The surface covered by this nanobody consisted of a helix bearing aromatic and polar side chains, some acidic loop residues, and the neighbouring N-terminal stretch of the target, a DUF960 domain-containing protein from Bacillaceae. All structures and binding effects described here were computed, and none was measured.

Target sequence: MIEFYSWPLLKNYLITEYDFQEHGLEEAFSTFERKVILKHGLTTSAQPATFPFNWLTEDGVDVTLNFAFIFDEEEEEKKYAIVMY

Starting nanobody: QVQLVESGGGLVQPGGSLRLSCAASGFTSSISGMYWVRQAPGKGPEWLSHMSLIIGKAKYTDSVKGRFTISRDNAKNTLYLQMNSLKPDDTAVYYCVAASYIYEITYYWGQGTQVTVSS

This is the structural model for those sequences.
């Protein structure tokens, strides 16, 4: 599980290390996050539920990543997690 | 601790080739990408090439595209830069750099290796 404490860090990671297309990524991810949080809330679980997000790379490759949206009780802040199966 | 040690630099004539190595150790799971960066005297750093440790994809700046090749040996935990068709303008100190994305983007730098391209 790889964790990120801000969207700018996660966005940079997705573009740089997964080669995600930048155009429309922020809007699409924001919509995905809002829908997940509205339906399921933030979790404090050490083994959080994950939700699939699909995006294209610059080469047109279709990639699905599994995200968790976590409230870190110690830091009192939201974080993002990518969970690898 | 993250440690990066470059080697393979030296003096080479224009049109020649060199292969740089970067021995890496102490990586955490947060290290997701590696770079080659060079700095010539009196100039700012130039970020030449990137290798994603996640998907294995290489990218290059235009000034070296087609002449330089980044590669990695996962078994030896070593990053390489194959440099062909070298020009005097390629003279610089070359650095291996690793990227982490935990709380901020953190770059870990090696000590560098000198490459000199001259007749």
């Amino acid at each position: 599980m790889i964790e990120f404490y801000s969207w700018p860090l996660l966005k940079n990671y997705l573009i740089t290390e997964y080669d995600f297309q930048e155009h429309g990524l922020e809007e699409a991810f924001s919509t995905f996050e809002r829908k997940v949080i509205l339906k399921h809330g933030l979790t404090t679980s050490a083994q959080p539920a994950t939700f699939p997000f699909n995006w294209l790379t610059e080469d047109g490759v279709d990639v699905t990543l599994n995200f968790a949206f976590i409230f870190d009780e110690e830091e009192e802040e939201k974080k993002y997690a990518i969970v690898m199966y | 601790q993250v440690q990066l040690v470059e080697s393979g630099g030296g003096l080479v004539q224009p049109g020649g080739s060199l292969r740089l190595s970067c021995a890496a150790s102490g990586f955490t799971s947060s290290i997701s990408g590696m770079y080659w960066v060079r700095q010539a005297p009196g100039k700012g750093p130039e970020w030449l090439s990137h290798m994603s440790l996640i998907i294995g994809k290489a990218k290059y700046t235009d000034s070296v595209k087609g002449r330089f090749t980044i590669s990695r040996d996962n078994a030896k935990n070593t990053l390489y830069l194959q440099m062909n068709s070298l020009k005097p303008d390629d003279t610089a100190v070359y650095y291996c750099v690793a990227a982490s994305y935990i709380y901020e983007i953190t770059y870990y730098w090696g000590q560098g290796t000198q490459v000199t391209v001259s007749s």

Residues are numbered sequentially along each chain, without an antibody numbering scheme. In the starting model, the target's helical E17 took hydrogen bonds from the binder's H50 and S52 in CDR2 and Y101 in CDR3. The binder's I54 and I55 lay against the target's Y18, while its K57 and K59 reached acidic loop residues. Every change below was made in the binder, and the residues it touched belong to the target unless I say otherwise.

The first trial was S52D. The serine lay against E17 and hydrogen-bonded to both its side chain and its backbone. Predicted affinity decreased sharply relative to the starting design. No reliable binding arrangement emerged, probably because aspartate replaced a hydrogen-bond donor with a negative charge beside a glutamate.

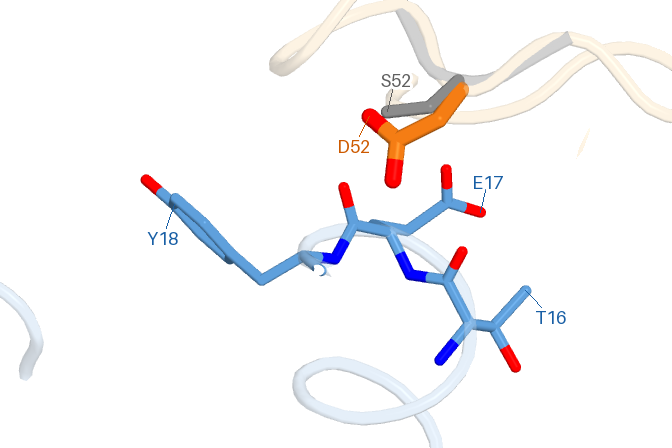
S52D laid onto the earlier design's pose near T16, E17 and Y18, with the old side chain gray, the new one orange and target residues blue. Only one of the repeated predictions is pictured each time, with dashes for its possible hydrogen bonds; a bond that most other predictions lack is treated as absent in the text.

Next came Y101W with Y103S, both in CDR3. Y101 rested on F4, N12, Y13 and E17, besides hydrogen-bonding to E17, and Y103 lay against Y5. This variant was predicted to bind about as tightly as the current lead, still the starting design, and was not kept. Tryptophan preserved the tyrosine's contacts, hydrogen bond included, and added L9 and T16. S103 only grazed L9, and the binder's S32 and I105 lost Y13 and N12, respectively. Gains and losses may have cancelled.

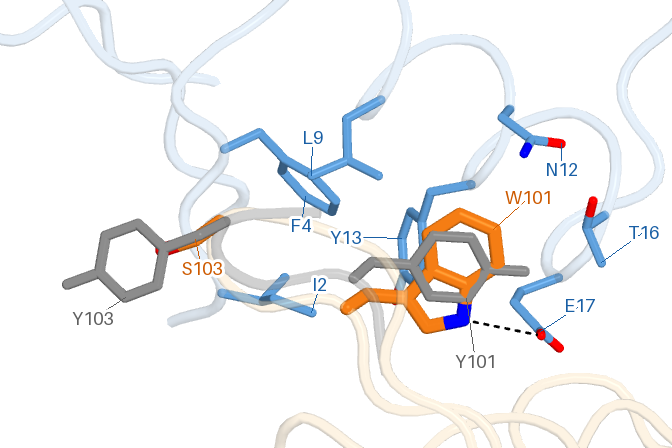
Y101W and Y103S, with target residues including F4, L9, Y13 and E17.

G33K in CDR1 was paired with I102T in CDR3. The glycine just brushed E17, and the isoleucine sat loosely by E3, F4, Y5 and L9. The model expected binding to fall steeply. It could not place the binder with confidence. Lysine might seem a natural partner for E17, but there may have been little room where glycine stood, and the threonine's part could not be separated.

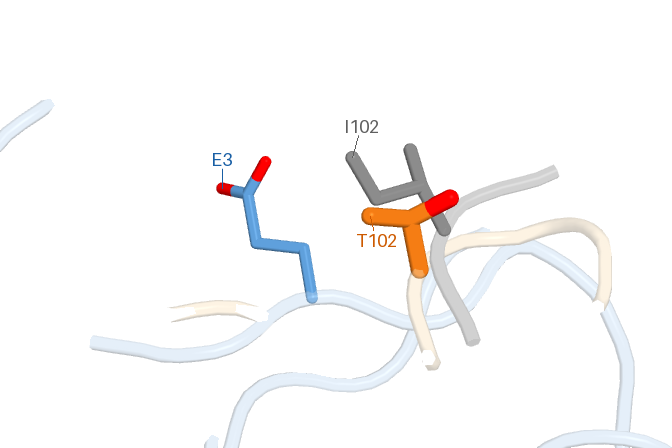
I102T laid onto the earlier design's pose, beside the target's E3.

S29N and L53Y altered two marginal contacts, S29 of CDR1 with I2 and L53 of CDR2 with E17. Computed affinity dropped far below that of the current lead. There was no dependable pose to inspect, and such light original contacts did not explain the loss.

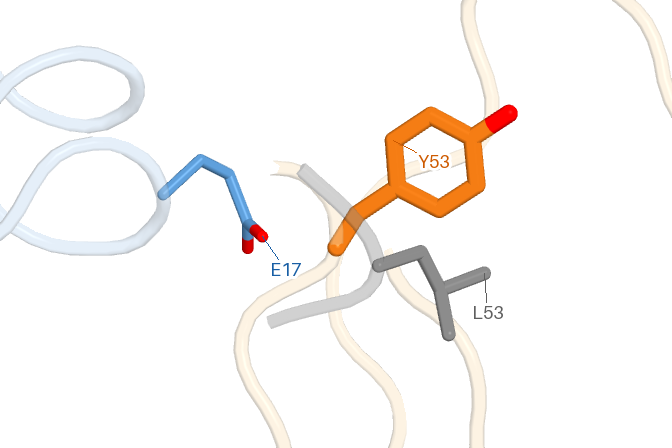
L53Y and the target's E17.

The following trial combined S29W, at the serine skimming I2, with Y101H, at the tyrosine spanning F4 and the helix. In the prediction, the pair bound much less tightly than the current lead. No trustworthy complex formed. Histidine may have been too short to do the tyrosine's job, although the bulky tryptophan could also have interfered.

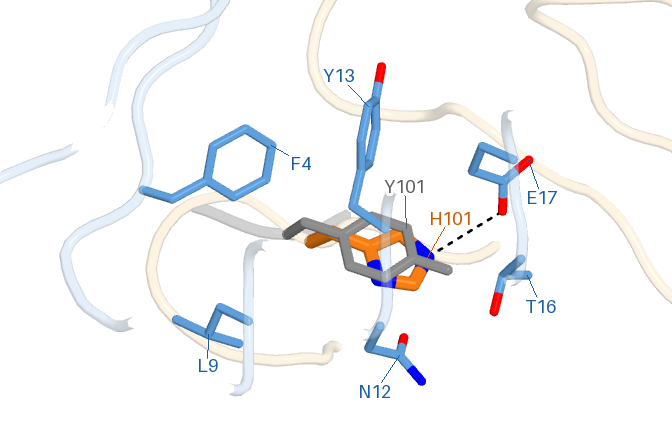
Y101H amid the target's F4, N12, Y13 and E17.

S32K and Y101L replaced residues that both leaned on Y13 and E17, the serine from CDR1 and the tyrosine from CDR3. Binding was expected to weaken greatly. The binder's position became uncertain. Leucine could not donate a hydrogen bond to E17, and lysine may have crowded the same patch.

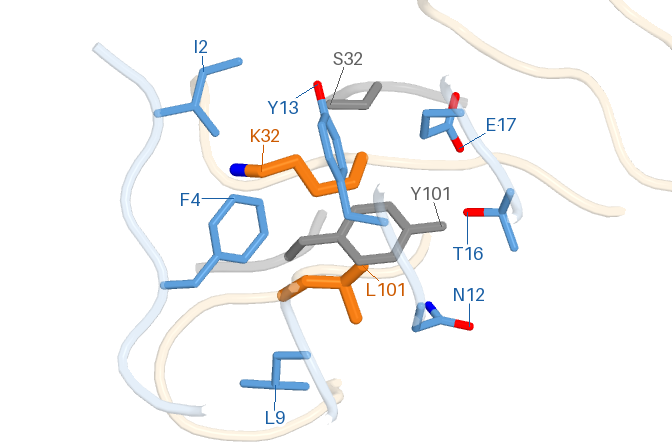
Y101L and S32K, with target residues including F4, Y13 and E17.

S32Y then changed that serine against Y13 and E17 on its own. Predicted affinity was much lower than the current lead's. The new tyrosine touched the same residues, but the binder's Y101 lost F4 and N12. I would infer that a large side chain here pushed Y101 out of its seat.

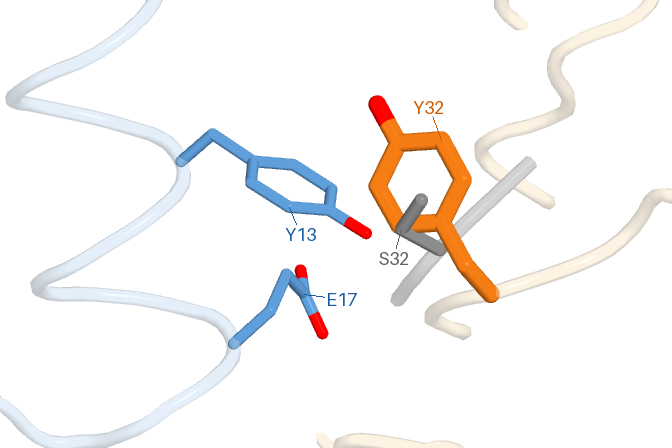
S32Y beside the target's Y13 and E17.

I102N put a polar amide in place of the isoleucine loosely facing E3, F4, Y5 and L9. Taken alone, it was predicted to bind more tightly, and it became the current lead. The asparagine itself scarcely reached E3, but the binder's Y103 gained hydrogen bonds to E3, including a backbone-to-backbone one, and its I105 settled on L9. Meanwhile S32 let go of Y13, and Y101 and I105 of N12. The benefit seemed to come from CDR3 repositioning against the target's N-terminal strand.

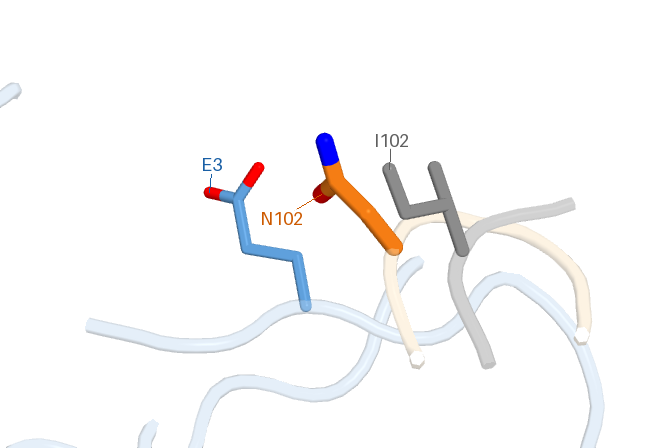
I102N near the target's E3.

On that background, K59S and Y101S shortened the lysine salt-bridged to D19 and the tyrosine contacting F4, Y13 and E17. The model expected a large fall in binding. It found no convincing pose, plausibly because a charge pair and a broad aromatic contact were removed together.

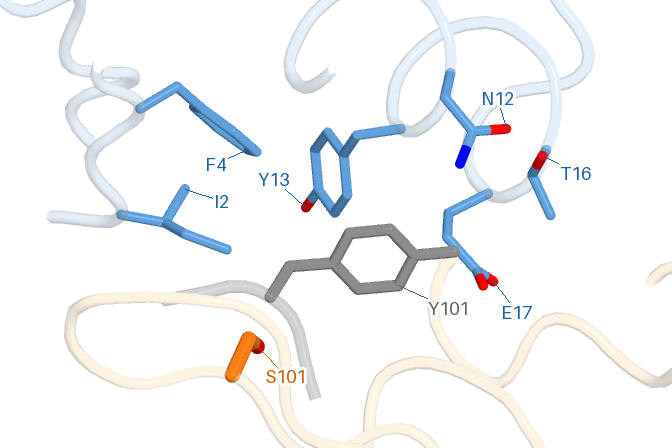
Y101S laid onto the earlier design's pose, near the target's F4, Y13 and E17.

S32M was tried with H50L. The serine now touched E17, while the histidine lay on T16 and hydrogen-bonded to E17. Modelled affinity decreased greatly against the current lead. The complex could not be modelled reliably. Leucine would have deprived the carboxylate of a polar partner, and methionine may have been too large for position 32.

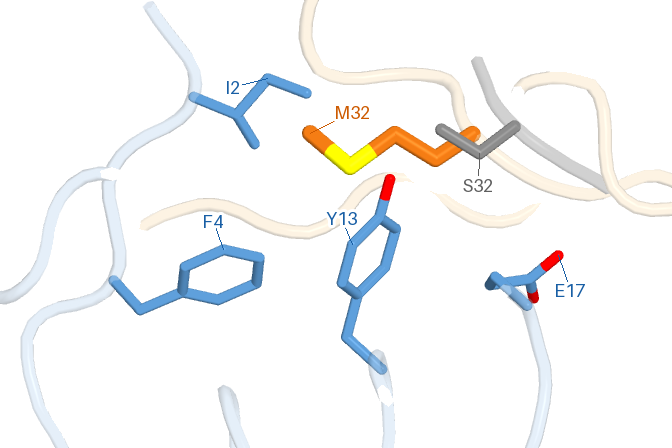
S32M with the target's I2, F4, Y13 and E17.

Y101R and Y103F came next. Y101 still contacted F4, Y13 and E17, and Y103 lay on E3 and Y5, hydrogen-bonding to E3. This variant was predicted to bind far less tightly than the current lead. Arginine formed a salt bridge with E17, hydrogen-bonded to N12 and touched Y13 and T16, but abandoned F4. F103 kept only Y5, and the binder's I105 left L9. The salt bridge and some gains in CDR1 and CDR2 apparently could not repay the lost grip on the N-terminal strand.

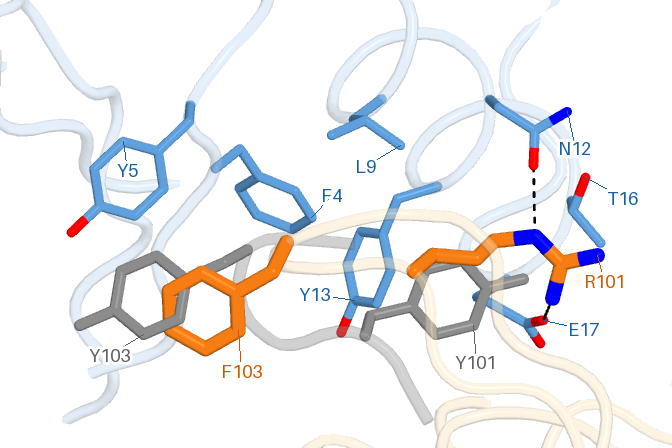
Y101R and Y103F, with target residues including F4, Y5, N12 and E17.

I54P replaced the CDR2 isoleucine, by then resting on Y13 and Y18. The model expected binding to hold, and the current lead stayed. Proline kept Y18 and exchanged Y13 for E17. Elsewhere, the contact pattern largely reverted to that seen before I102N, regaining N12 and losing the hydrogen bonds to E3, which looked like an even trade.

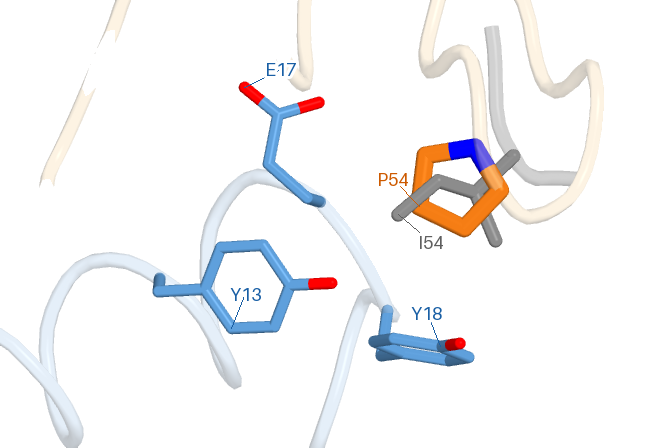
I54P against the target's Y13, E17 and Y18.

I54L and Y101F were conservative changes to the isoleucine on Y13 and Y18 and the tyrosine hydrogen-bonded to E17. Computed affinity fell well below the current lead's, a large loss. Both new residues kept their predecessors' packing, leucine added E17, and the binder's S32 and G33 backbone gained hydrogen bonds to E17. Phenylalanine, however, could not make the tyrosine's hydrogen bond. That missing hydroxyl was the likeliest cause, though leucine was not ruled out.

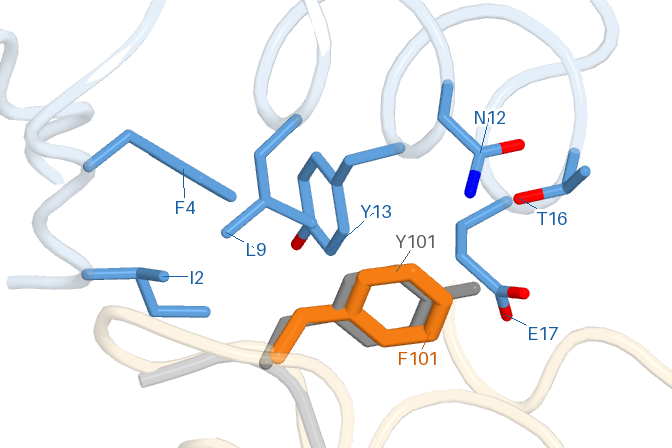
Y101F among the target's F4, Y13, T16 and E17.

A99V enlarged a CDR3 alanine that had no persistent contact with the target. On its own, it was predicted to bind more tightly, and it joined I102N in the current lead. Valine made only glancing contact with E17. However, the binder's S32 regained Y13, Y101 regained N12, and N102 hydrogen-bonded to the backbone of E3, while Y103 gave up its bonds to E3. The branched side chain probably acted indirectly, by shaping the loop.

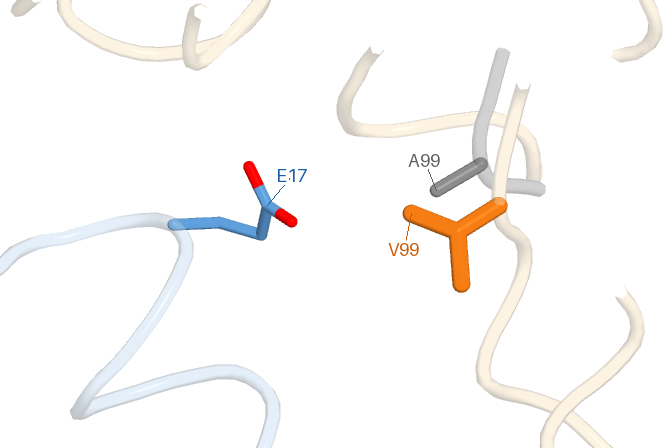
A99V near the target's E17.

N102P was combined with E104G. The asparagine now hydrogen-bonded to the backbone of E3 and, through its own backbone, to that of Y5, while the glutamate merely brushed L9. Binding was expected to fall. Proline made only faint contacts with residues I2 through Y5 and with L9, and glycine still grazed L9. Proline has neither a side-chain amide nor a backbone NH, which would account for the missing bonds, though glycine may also have loosened the loop.

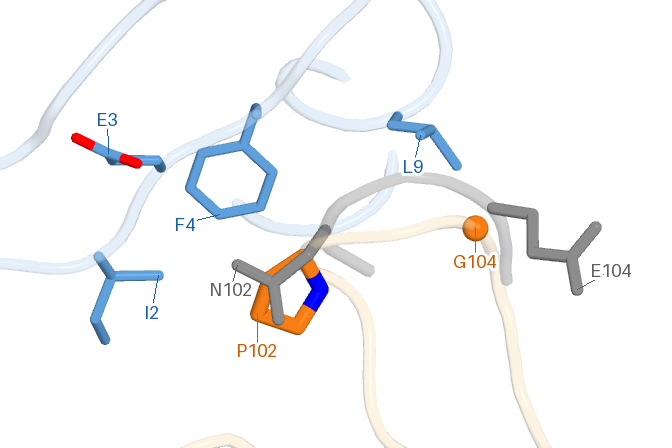
N102P and E104G, with the target's I2, E3, F4 and L9.

I54P returned alongside Y103K. The isoleucine lay on Y13 and Y18, and the tyrosine on Y5. Predicted affinity increased, and both changes were carried into the current lead. Proline again touched E17 and Y18, while lysine kept Y5 and reached the loop residue E75, forming a salt bridge. Since I54P had been neutral earlier, the new charge pair was the more likely source of the gain, but Y103K was never tried alone, and A99V had arrived in between.

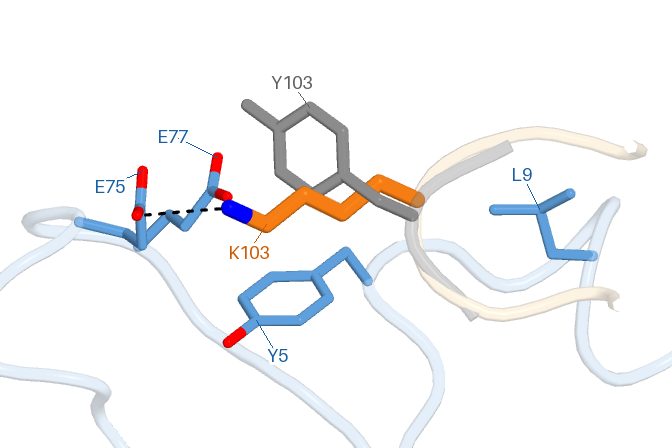
Y103K with the target's Y5, L9, E75 and E77.

P54L and K59I then altered the proline against E17 and Y18 and the lysine paired with D19. Together they were predicted to bind much less tightly than the current lead. No credible pose remained. Isoleucine could not pair with D19, but leucine at 54 had also appeared in an earlier large loss, so either could have been responsible.

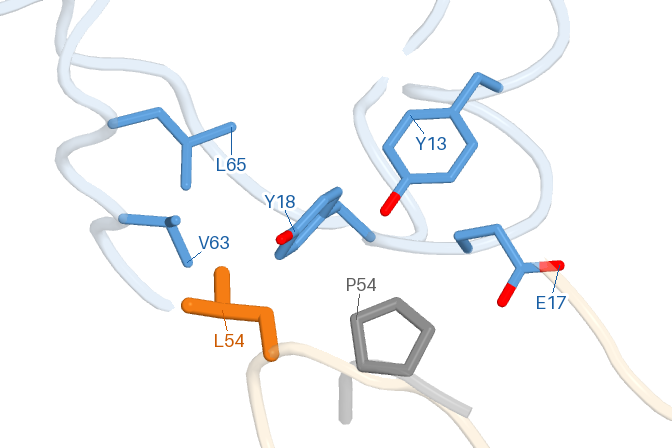
P54L with target residues including Y13, E17 and Y18.

G33Q and N102D changed the glycine at the edge of E17 and the asparagine bonded to the backbones of E3 and Y5. The model expected binding to fall sharply. It gave no reliable placement. Aspartate would have lost the amide donor and brought negative charge near E3, while glutamine, like lysine before it, may not have fitted at 33.

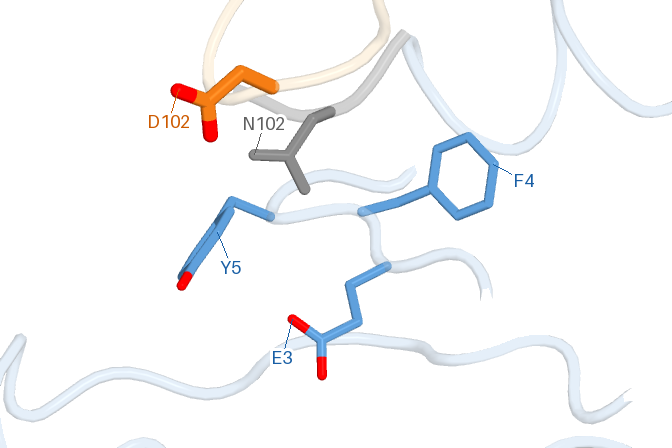
N102D beside the target's E3, F4 and Y5.

Y101H was then tried by itself, replacing the tyrosine that covered F4, N12, Y13 and E17 and hydrogen-bonded to E17. Predicted affinity decreased greatly relative to the current lead. Histidine retained F4, N12 and Y13, but hydrogen-bonded to N12 and no longer reached E17, and the binder's H50 lost T16. An aromatic ring alone appeared insufficient without a donor that could reach the glutamate.

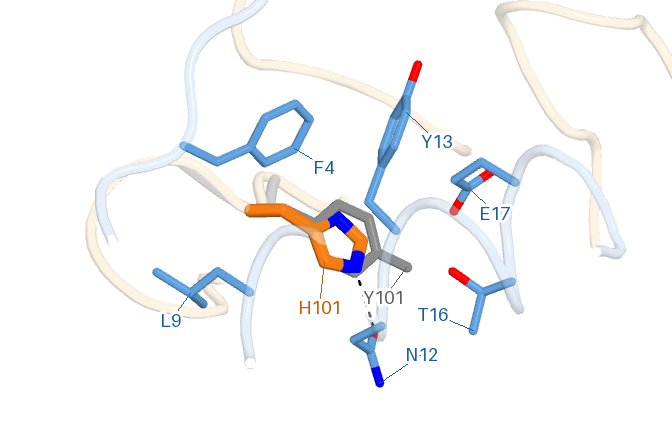
Y101H with target residues including F4, N12, Y13 and E17.

The best design overall carried I54P, A99V, I102N and Y103K. It was predicted to bind far better than the starting nanobody, with a confidently modelled interface.

Final sequence: QVQLVESGGGLVQPGGSLRLSCAASGFTSSISGMYWVRQAPGKGPEWLSHMSLPIGKAKYTDSVKGRFTISRDNAKNTLYLQMNSLKPDDTAVYYCVAVSYNKEITYYWGQGTQVTVSS

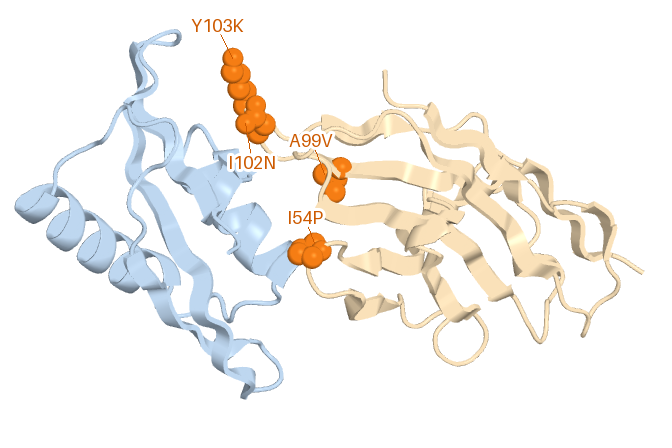
The whole final complex, with the target pale blue, the binder pale orange and the side chains that differ from the start as orange spheres.

For this target, the predictions favored surrounding E17 with neutral polar partners, the binder's H50, S52 and Y101. Position 101 appeared to need a large aromatic that could both lie on the target's F4 and Y13 and donate a hydrogen bond to E17. Tyrosine did so, and tryptophan was tolerated in its one pairing. Along the target's N-terminal stretch, they favored asparagine at binder position 102 for backbone hydrogen bonds, supported by valine at 99. Proline or isoleucine at 54, with I55, covered the target's Y18, and the favored design set lysines at 57, 59 and 103 against the target's D19, D59 and E75.

The predictions argued most directly against aspartate at binder position 52, tyrosine at 32 and histidine at 101. Less certainly, because the changes came in pairs, they argued against other large residues at 32 or 33, against removing H50 or K59, and against proline or aspartate at 102.